The surface this nanobody covers on GPW/gp25, a protein from Alphaproteobacteria, has two parts: a helical stretch and a neighbouring patch of strands. Both mix hydrophobic side chains with polar and charged ones.

Target sequence: MDRNDGQPLKGWPHVQQSIAVILMTPIGSRVMRRDFGSEVPLLIDRPMTSQVVLALYAAVADALARWEPRFRLVGVQMAQPTASGAITIRVRGEYQGDIVDTDVEMT

Starting nanobody: QVQLQESGGGLVQAGGSLRLSCVASGRSFSTDIVVWFRQAPGKERKFVAAILRDDTLYAESVKGRFTISRDNAKNTVHLQMNSLKPEDTAVYYCHSHDQRAPYAYWGKGTQVTVSS

Co-folded model of the target and the binder:
């Protein structure tokens, strides 16, 4: 039985999941919580002009500031597209004094 | 180490204007996304405005009143704030993020207080 000595009592896995759900959920798509989510799903299939990059950054920052305040956004990057065409957004931020990253795969 | 320094905050009457500056040292941020955030006491930090190259984006609450611009020769970004309202009272933070590298930077903030 393998024991993970770095047991996740700091809550980061829950925050990672929260970030992913927030960014992947189009605003207005939940019946009981229509303001929940982000505008990111509307932006990910557009050409990556500087205007779209700014809109993406703003959408992530606004959504996370509202729905995941334990995490302070530092940066957002689009990962290079894979051969499969998968789009991944790398979210970097500060959590409990540490700089952390999480990748969110958009479908 | 890159440092960002905000300046230009202060106390102003409602309807007045302030111009904030964010000066970078240690590297050029001319190709970074530069963002102004603000945080009122007891509130979450909120997006205000951003600039990348010549493109800008504004929060709805500041459109038409605030203008973000940059001076690459001085490695400086400005936030011109007109028609200020008491609800604009906050600490304003400059943030810079390089799109090609994992680096992002925060300033220490500058206080803006708008009295009625």
């Amino acid at each position: 039985m393998d024991r993970n000595d770095g047991q996740p009592l700091k809550g980061w896995p829950h925050v990672q999941q929260s970030i992913a759900v927030i960014l992947m959920t189009p605003i207005g798509s939940r019946v009981m919580r229509r303001d929940f989510g982000s505008e990111v799903p509307l932006l990910i299939d557009r050409p990556m002009t500087s205007q779209v990059v700014l809109a993406l950054y703003a959408a992530v920052a606004d959504a996370l500031a509202r729905w995941e305040p334990r995490f302070r956004l530092v940066g957002v990057q689009m990962a290079q597209p894979t051969a499969s065409g998968a789009i991944t957004i790398r979210v970097r931020g500060e959590y409990q004094g540490d700089i952390v990253d999480t990748d969110v795969e958009m479908t | 180490q890159v440092q960002l320094q905000e300046s230009g905050g202060g106390l102003v009457q409602a309807g007045g204007s302030l111009r904030l500056s964010c000066v970078a040292s240690g590297r050029s941020f001319s190709t970074d996304i530069v963002v102004w955030f603000r945080q009122a006491p007891g509130k979450e930090r909120k997006f205000v405005a951003a600039i990348l190259r010549d493109d800008t984006l504004y929060a709805e609450s500041v459109k038409g009143r605030f203008t973000i611009s940059r001076d690459n020769a001085k490695n400086t970004v400005h936030l011109q704030m007109n028609s200020l309202k008491p609800e604009d009272t906050a600490v304003y933070y400059c943030h810079s993020h390089d799109q090609r590298a994992p680096y992002a930077y925060w300033g220490k903030g500058t206080q803006v207080t708008v009295s009625s």

Residues are numbered sequentially along each chain, not by an antibody scheme. At the start, the binder's CDR1, CDR2 and part of its framework lie along the helical stretch, around target Leu54 and Tyr57, while CDR3 reaches the strand carrying target Val74 to Gln77. All structures and binding effects here are inferred by computation, not observed in experiments. Each step alters the best design so far, called the reference.

With binder Phe29 to Ile and Pro102 to Phe, does the variant retain, exceed or fall short of the starting design's binding?

Result: It is predicted to exceed it. In CDR3, Pro102 offers only a backbone hydrogen bond to target Arg92, whereas Phe lies against target Gly75, Val76, Gln77, Arg90 and Arg92. Binder His97 loses its hydrogen bond to the target's Val76 backbone. Position 29, in CDR1, has no lasting contact either way, so the new ring is the likelier cause, though neither substitution is tested alone. Both are carried forward.

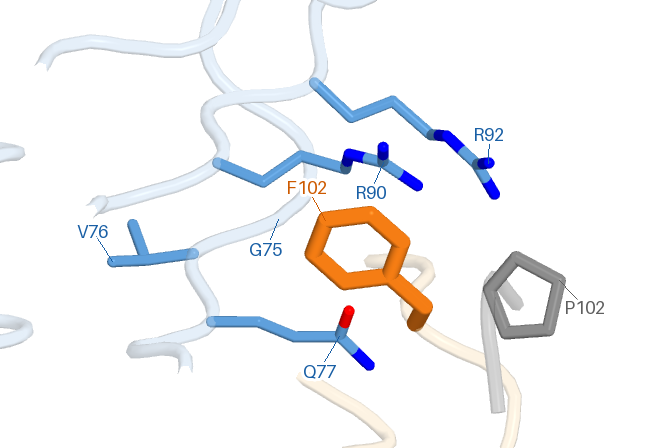
Pro102 to Phe near target Gly75, Val76, Gln77, Arg90 and Arg92, with the old side chain gray, the new one orange and target residues blue. Each close-up shows one of several predicted models, with close polar atoms joined by dashes; a bond that most other predictions lack is treated as absent in the text.

How should the variant with binder Leu52 to Asn rank against the reference?

Result: Above it in predicted binding. In CDR2, Leu52 rests against target Ser50, Val53 and Leu54. Asn keeps the Leu54 contact and hydrogen-bonds to both the side chain and backbone of Ser50, suggesting that an amide suits this polar spot. Elsewhere, binder Glu44 gains a salt bridge to target Arg66, and binder Trp106 a hydrogen bond to the target's Leu73 backbone. Asn52 joins the reference.

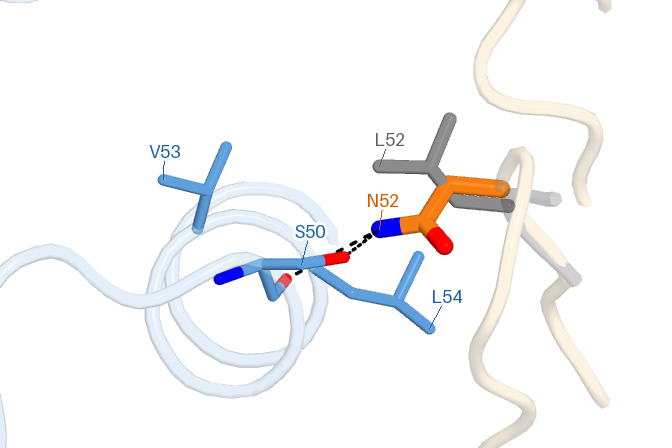
Leu52 to Asn beside target Ser50, Val53 and Leu54.

True or false: with Asn52 to Val and Asp55 to Tyr, the nanobody binds less tightly than the reference?

Result: True, it is predicted to bind far less tightly. Both CDR2 residues hydrogen-bond to target Ser50 in the reference. Val52 only touches target Leu54, and Tyr55 leans on target Ser50 and Gln51 without bonding. Losing the polar network probably explains the drop, though the blame cannot be divided.

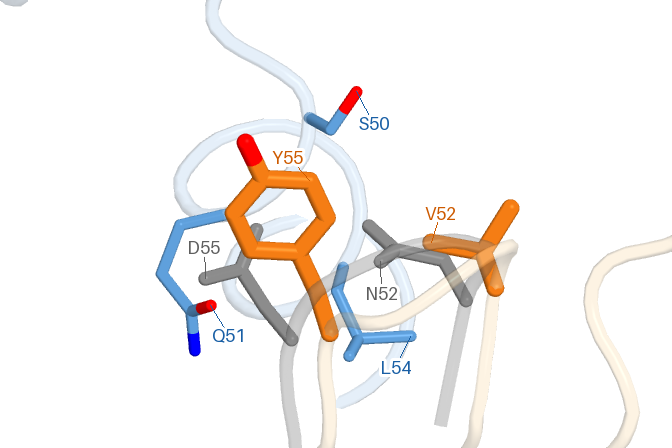
Asn52 to Val and Asp55 to Tyr with target Ser50, Gln51 and Leu54.

Are binder Ile51 to Leu and His95 to Tyr tolerated without loss of affinity?

Result: No, computed affinity falls. Position 51 in CDR2 only grazes target Leu54 before and after. In CDR3, Tyr95 presses against target Tyr57 and hydrogen-bonds to it, just as His does. The contacts do not explain the loss.

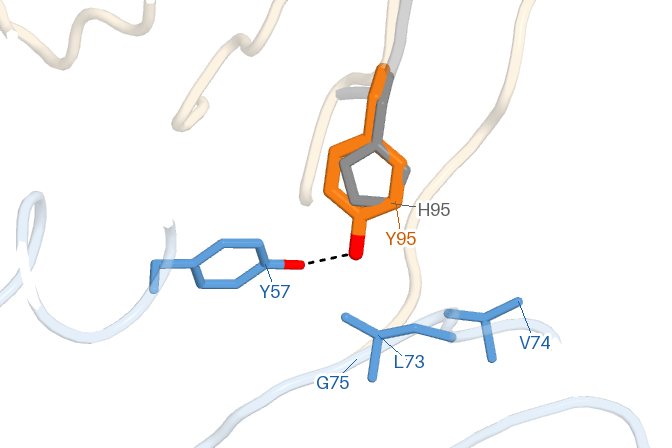
His95 to Tyr among target Tyr57, Leu73, Val74 and Gly75.

Binder Ala104 to Tyr: good idea or bad idea for binding?

Result: Bad idea; predicted binding drops sharply. Ala104 in CDR3 sits against target Val74, and their backbones share a hydrogen bond. Tyr still touches Val74, reaches target Ile99 and bonds to target Glu94, but the backbone pairing disappears. Binder Phe47 also loses its hold on target Asp62, and binder Asn52 its bond to the Ser50 backbone. The bulky ring may push the whole binder out of position.

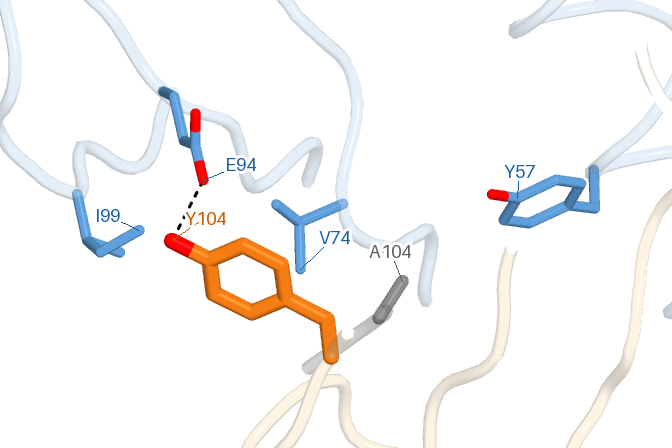
Ala104 to Tyr with target Tyr57, Val74, Glu94 and Ile99.

Does the nanobody with Tyr103 to Leu retain, exceed or fall short of the reference's binding?

Result: It falls short in the prediction. Tyr103 in CDR3 lies against target Val74, while Leu finds no stable partner, and binder Trp106 loses its bond to the target's Leu73 backbone. The shorter, branched side chain seems unable to replace the ring.

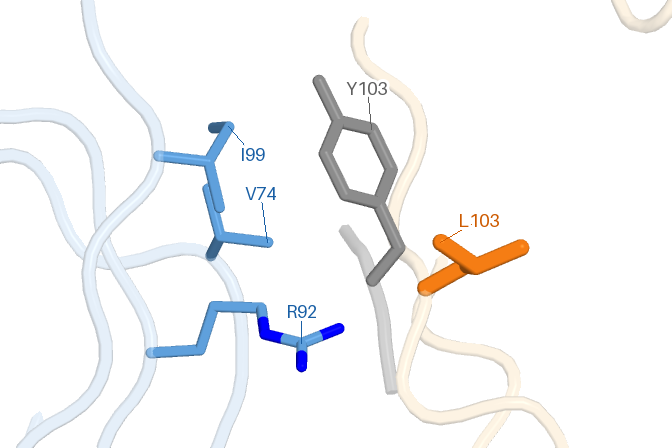
Tyr103 to Leu near target Val74, Arg92 and Ile99.

Where does binder Phe102 to Arg rank against the reference?

Result: Below it in modelled binding. Arg hydrogen-bonds to target Gln77 and forms a salt bridge with target Asp101, but gives up the ring's contact with Gly75 and Val76 and brings positive charge close to target Arg90 and Arg92. Binder Glu44, Asn52 and Trp106 each lose a polar link too. Repulsion and poorer packing plausibly outweigh the new bonds.

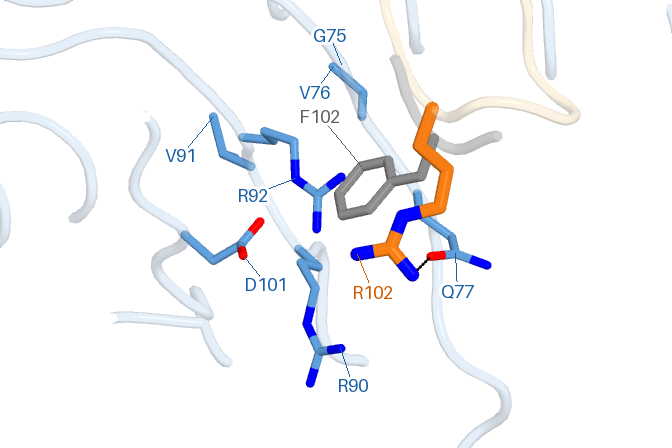
Phe102 to Arg with target Gly75, Val76, Gln77, Arg90, Arg92 and Asp101.

True or false: binder Asp55 to Ser together with Ala104 to Glu weakens binding?

Result: True, and the predicted loss is large. The variant cannot be placed reliably on the target, so its contacts are unknown. In the reference, Asp55 bonds to target Ser50 and Ala104 fits against target Val74. A shorter side chain might miss the first, and a long, charged one might suit the second poorly, but the effects cannot be separated.

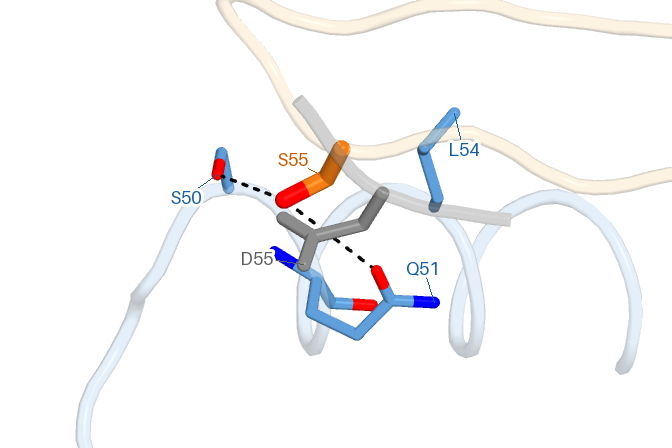
Asp55 to Ser beside target Ser50, Gln51 and Leu54.

Can the binder take His95 to Leu without losing affinity?

Result: No, affinity is expected to fall. Leu still touches target Tyr57 but cannot hydrogen-bond to it, and binder Ala50 loses contact with target Leu54. The missing bond may matter. However, the earlier variant containing Tyr95 keeps such a bond and also falls behind, so histidine's size and shape may count as well.

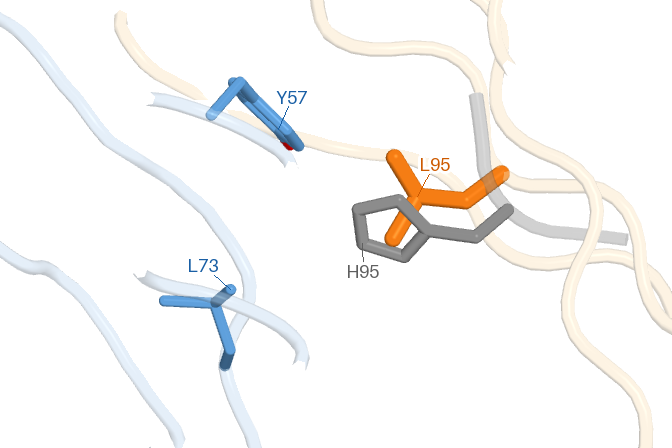
His95 to Leu next to target Tyr57 and Leu73.

Is binder His97 to Tyr a good or a bad idea for binding?

Result: A good idea; predicted affinity rises. His97 in CDR3 touches target Tyr57 and Gly75. Tyr keeps both, adds target Val74 and hydrogen-bonds to the Val76 backbone, while binder Ile33 gains contact with target Leu54. The longer aromatic side chain appears well suited to spanning helix and strand. Tyr97 enters the reference.

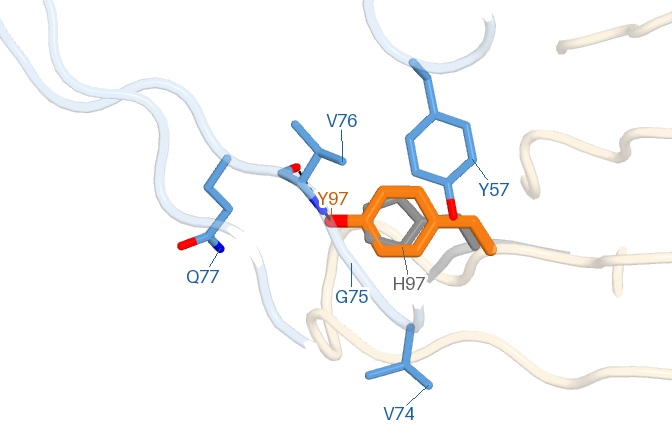
His97 to Tyr with target Tyr57 and Val74 through Gln77.

Does the nanobody with Tyr97 to Lys match, exceed or fall short of this new reference?

Result: Its computed binding falls far short. Lys keeps only the contact with target Tyr57, losing Val74, Gly75 and the bond to the Val76 backbone. A flexible, charged chain is probably a poor substitute for a flat ring on this uncharged patch.

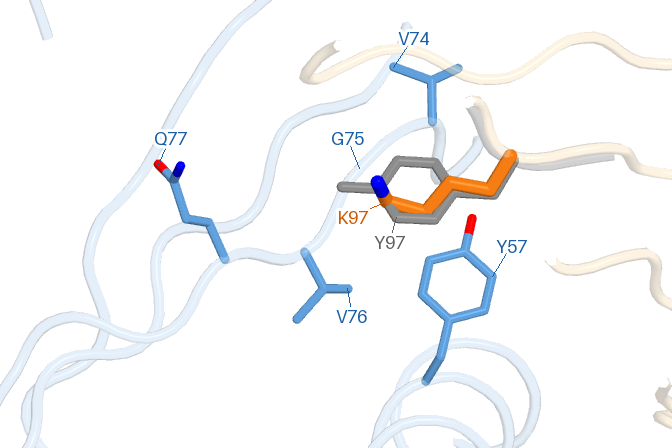
Tyr97 to Lys with target Tyr57 and Val74 through Gln77.

How should binder Gln99 to Glu be ranked against the reference?

Result: About level in predicted binding. Although Gln99 in CDR3 makes hydrogen bonds in the starting design, it now only brushes target Val53 and Gln77, and Glu does the same. The added charge seems to have little to act on. The reference keeps Gln.

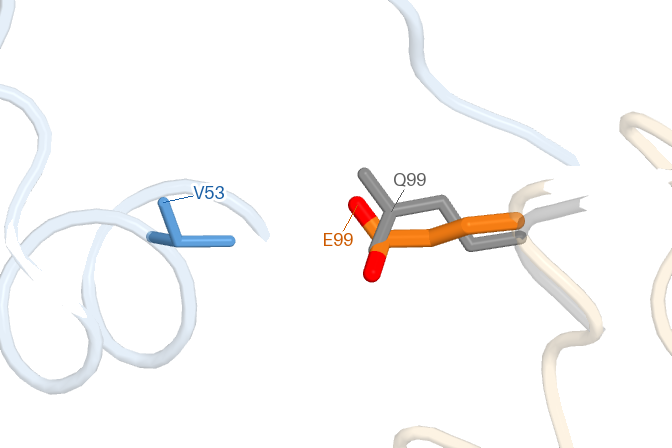
Gln99 to Glu near target Val53.

True or false: the nanobody with Tyr97 to Phe binds less tightly than the reference?

Result: True, according to the prediction. Phe preserves the ring's contacts with target Tyr57, Val74 and Gly75, but lacks the hydroxyl and loses the bond to the Val76 backbone. Since the loss is milder than with Lys, ring and hydroxyl each appear to contribute.

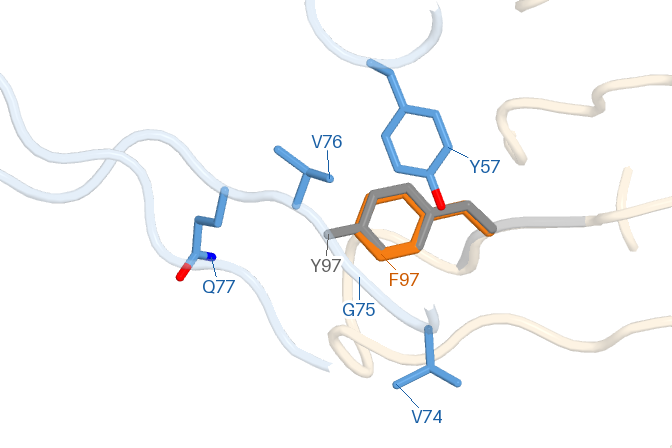
Tyr97 to Phe with target Tyr57 and Val74 through Gln77.

Does the binder tolerate Leu57 to Tyr plus Tyr103 to Thr with its affinity intact?

Result: No, modelled affinity declines. In CDR2, the new Tyr keeps Leu57's contacts with target Leu54 and Ala55, adds Ala58 and hydrogen-bonds to target Glu39. Thr103, however, hardly reaches target Val74. The earlier loss with Leu103 makes that position the likelier cause, though Tyr at binder position 57 is not tested alone.

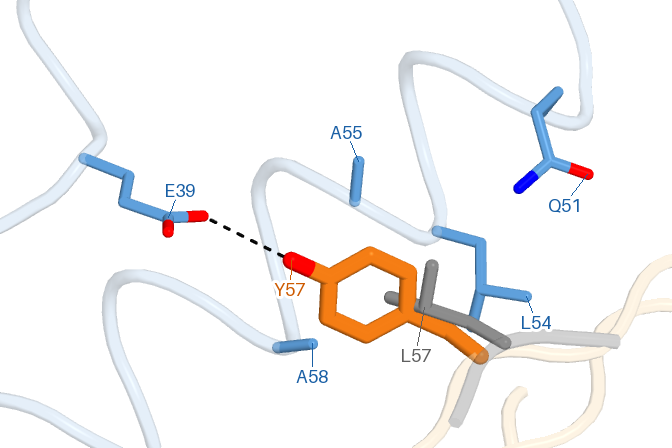
Leu57 to Tyr among target Glu39, Gln51, Leu54, Ala55 and Ala58.

What about binder Tyr97 to Arg with Phe102 to Arg: good idea or bad?

Result: Bad idea; computed binding drops steeply. No dependable arrangement of the complex emerges, so there are no new contacts to inspect. The pair removes the rings covering target Gly75 and its neighbours and adds positive charge to a loop facing target Arg90 and Arg92. Both effects probably hurt, in line with the separate Lys97 and Arg102 steps.

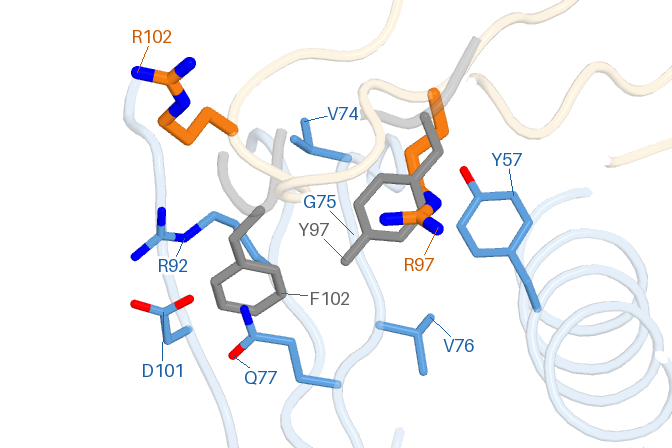
Tyr97 to Arg and Phe102 to Arg with target Tyr57, Val74 through Gln77, Arg92 and Asp101.

With binder Leu57 to Arg, is the reference's binding retained, exceeded or reduced?

Result: It is predicted to be roughly retained. Arg still lies against target Leu54 and Ala55 and adds a salt bridge to target Glu39. Meanwhile binder Glu44 loses its salt bridge to target Arg66, binder Ile33 leaves target Leu54, and binder Arg45 nears the like-charged target Arg72. Gains and losses may cancel, and Leu stays.

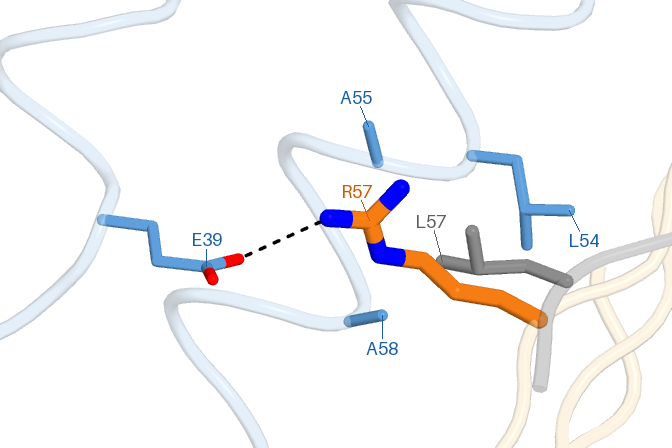
Leu57 to Arg near target Glu39, Leu54, Ala55 and Ala58.

Where should binder Leu57 to Val be placed relative to the reference?

Result: About level with it in computed binding. The smaller Val keeps contact with target Leu54 and gives up Ala55, which suggests that the Ala55 contact adds little. The reference is unchanged.

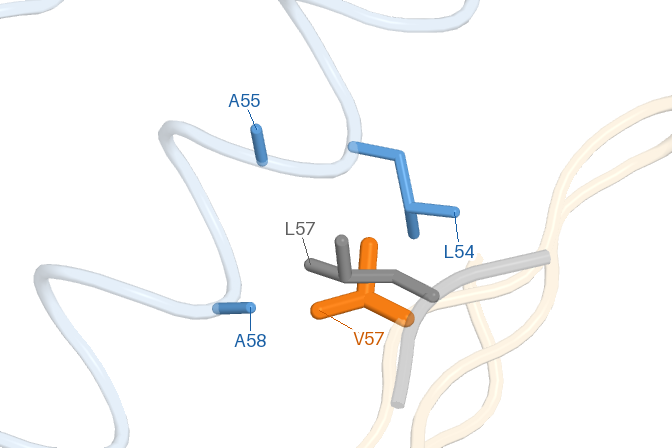
Leu57 to Val beside target Leu54, Ala55 and Ala58.

True or false: binder Tyr103 to Gln loosens binding?

Result: True, predicted binding is weaker. Gln scarcely meets target Val74, where Tyr rests, and the salt bridge from binder Glu44 to target Arg66 disappears. As with Leu and Thr, removing the ring seems to cost useful contact with Val74.

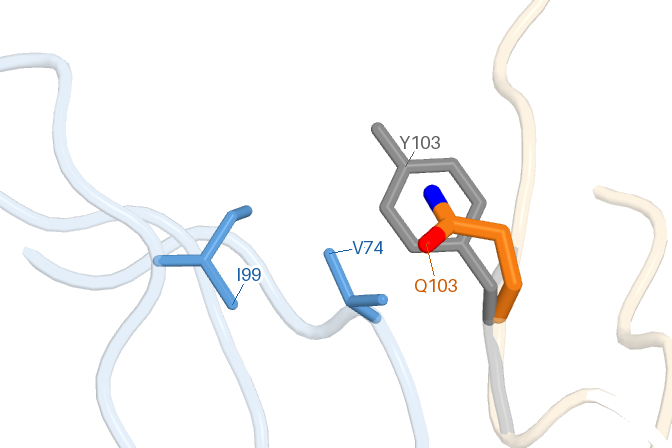
Tyr103 to Gln near target Val74 and Ile99.

The best design overall carries Phe29 to Ile, Leu52 to Asn, His97 to Tyr and Pro102 to Phe, and is predicted to bind far better than the starting nanobody, with a confidently modelled interface.

Final sequence: QVQLQESGGGLVQAGGSLRLSCVASGRSISTDIVVWFRQAPGKERKFVAAINRDDTLYAESVKGRFTISRDNAKNTVHLQMNSLKPEDTAVYYCHSYDQRAFYAYWGKGTQVTVSS

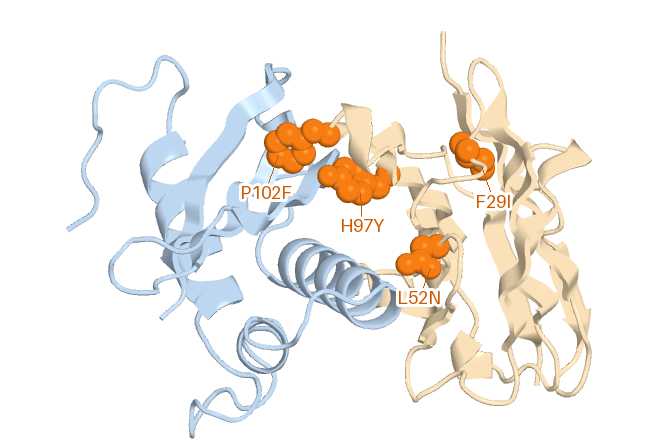
The final complex, with the target pale blue, the binder pale orange and side chains that differ from the start as orange spheres.

On the target's strands, the predictions favor aromatic side chains from CDR3. Binder Tyr97 spans target Tyr57, Val74 and Gly75 and bonds to the Val76 backbone, binder Phe102 covers the patch between target Gly75 and Arg92, and binder Tyr103 rests on Val74. Beside them, a small Ala at binder position 104 goes with backbone pairing to Val74.

On the helical stretch, they favor compact hydrogen-bonding side chains: binder Asn52 and Asp55 at target Ser50, and binder His95 at target Tyr57, though Asp55 is only ever changed alongside another residue. Binder position 57 accepts Leu, Val or Arg, all touching target Leu54, and position 99 accepts Gln or Glu.

The predictions argue against positive charge at binder positions 97 and 102, bulk at 104, loss of the ring at 103 and removal of the polar partners of target Ser50. A new hydrogen bond or salt bridge is not expected to help if it displaces the packing and bonds already in place.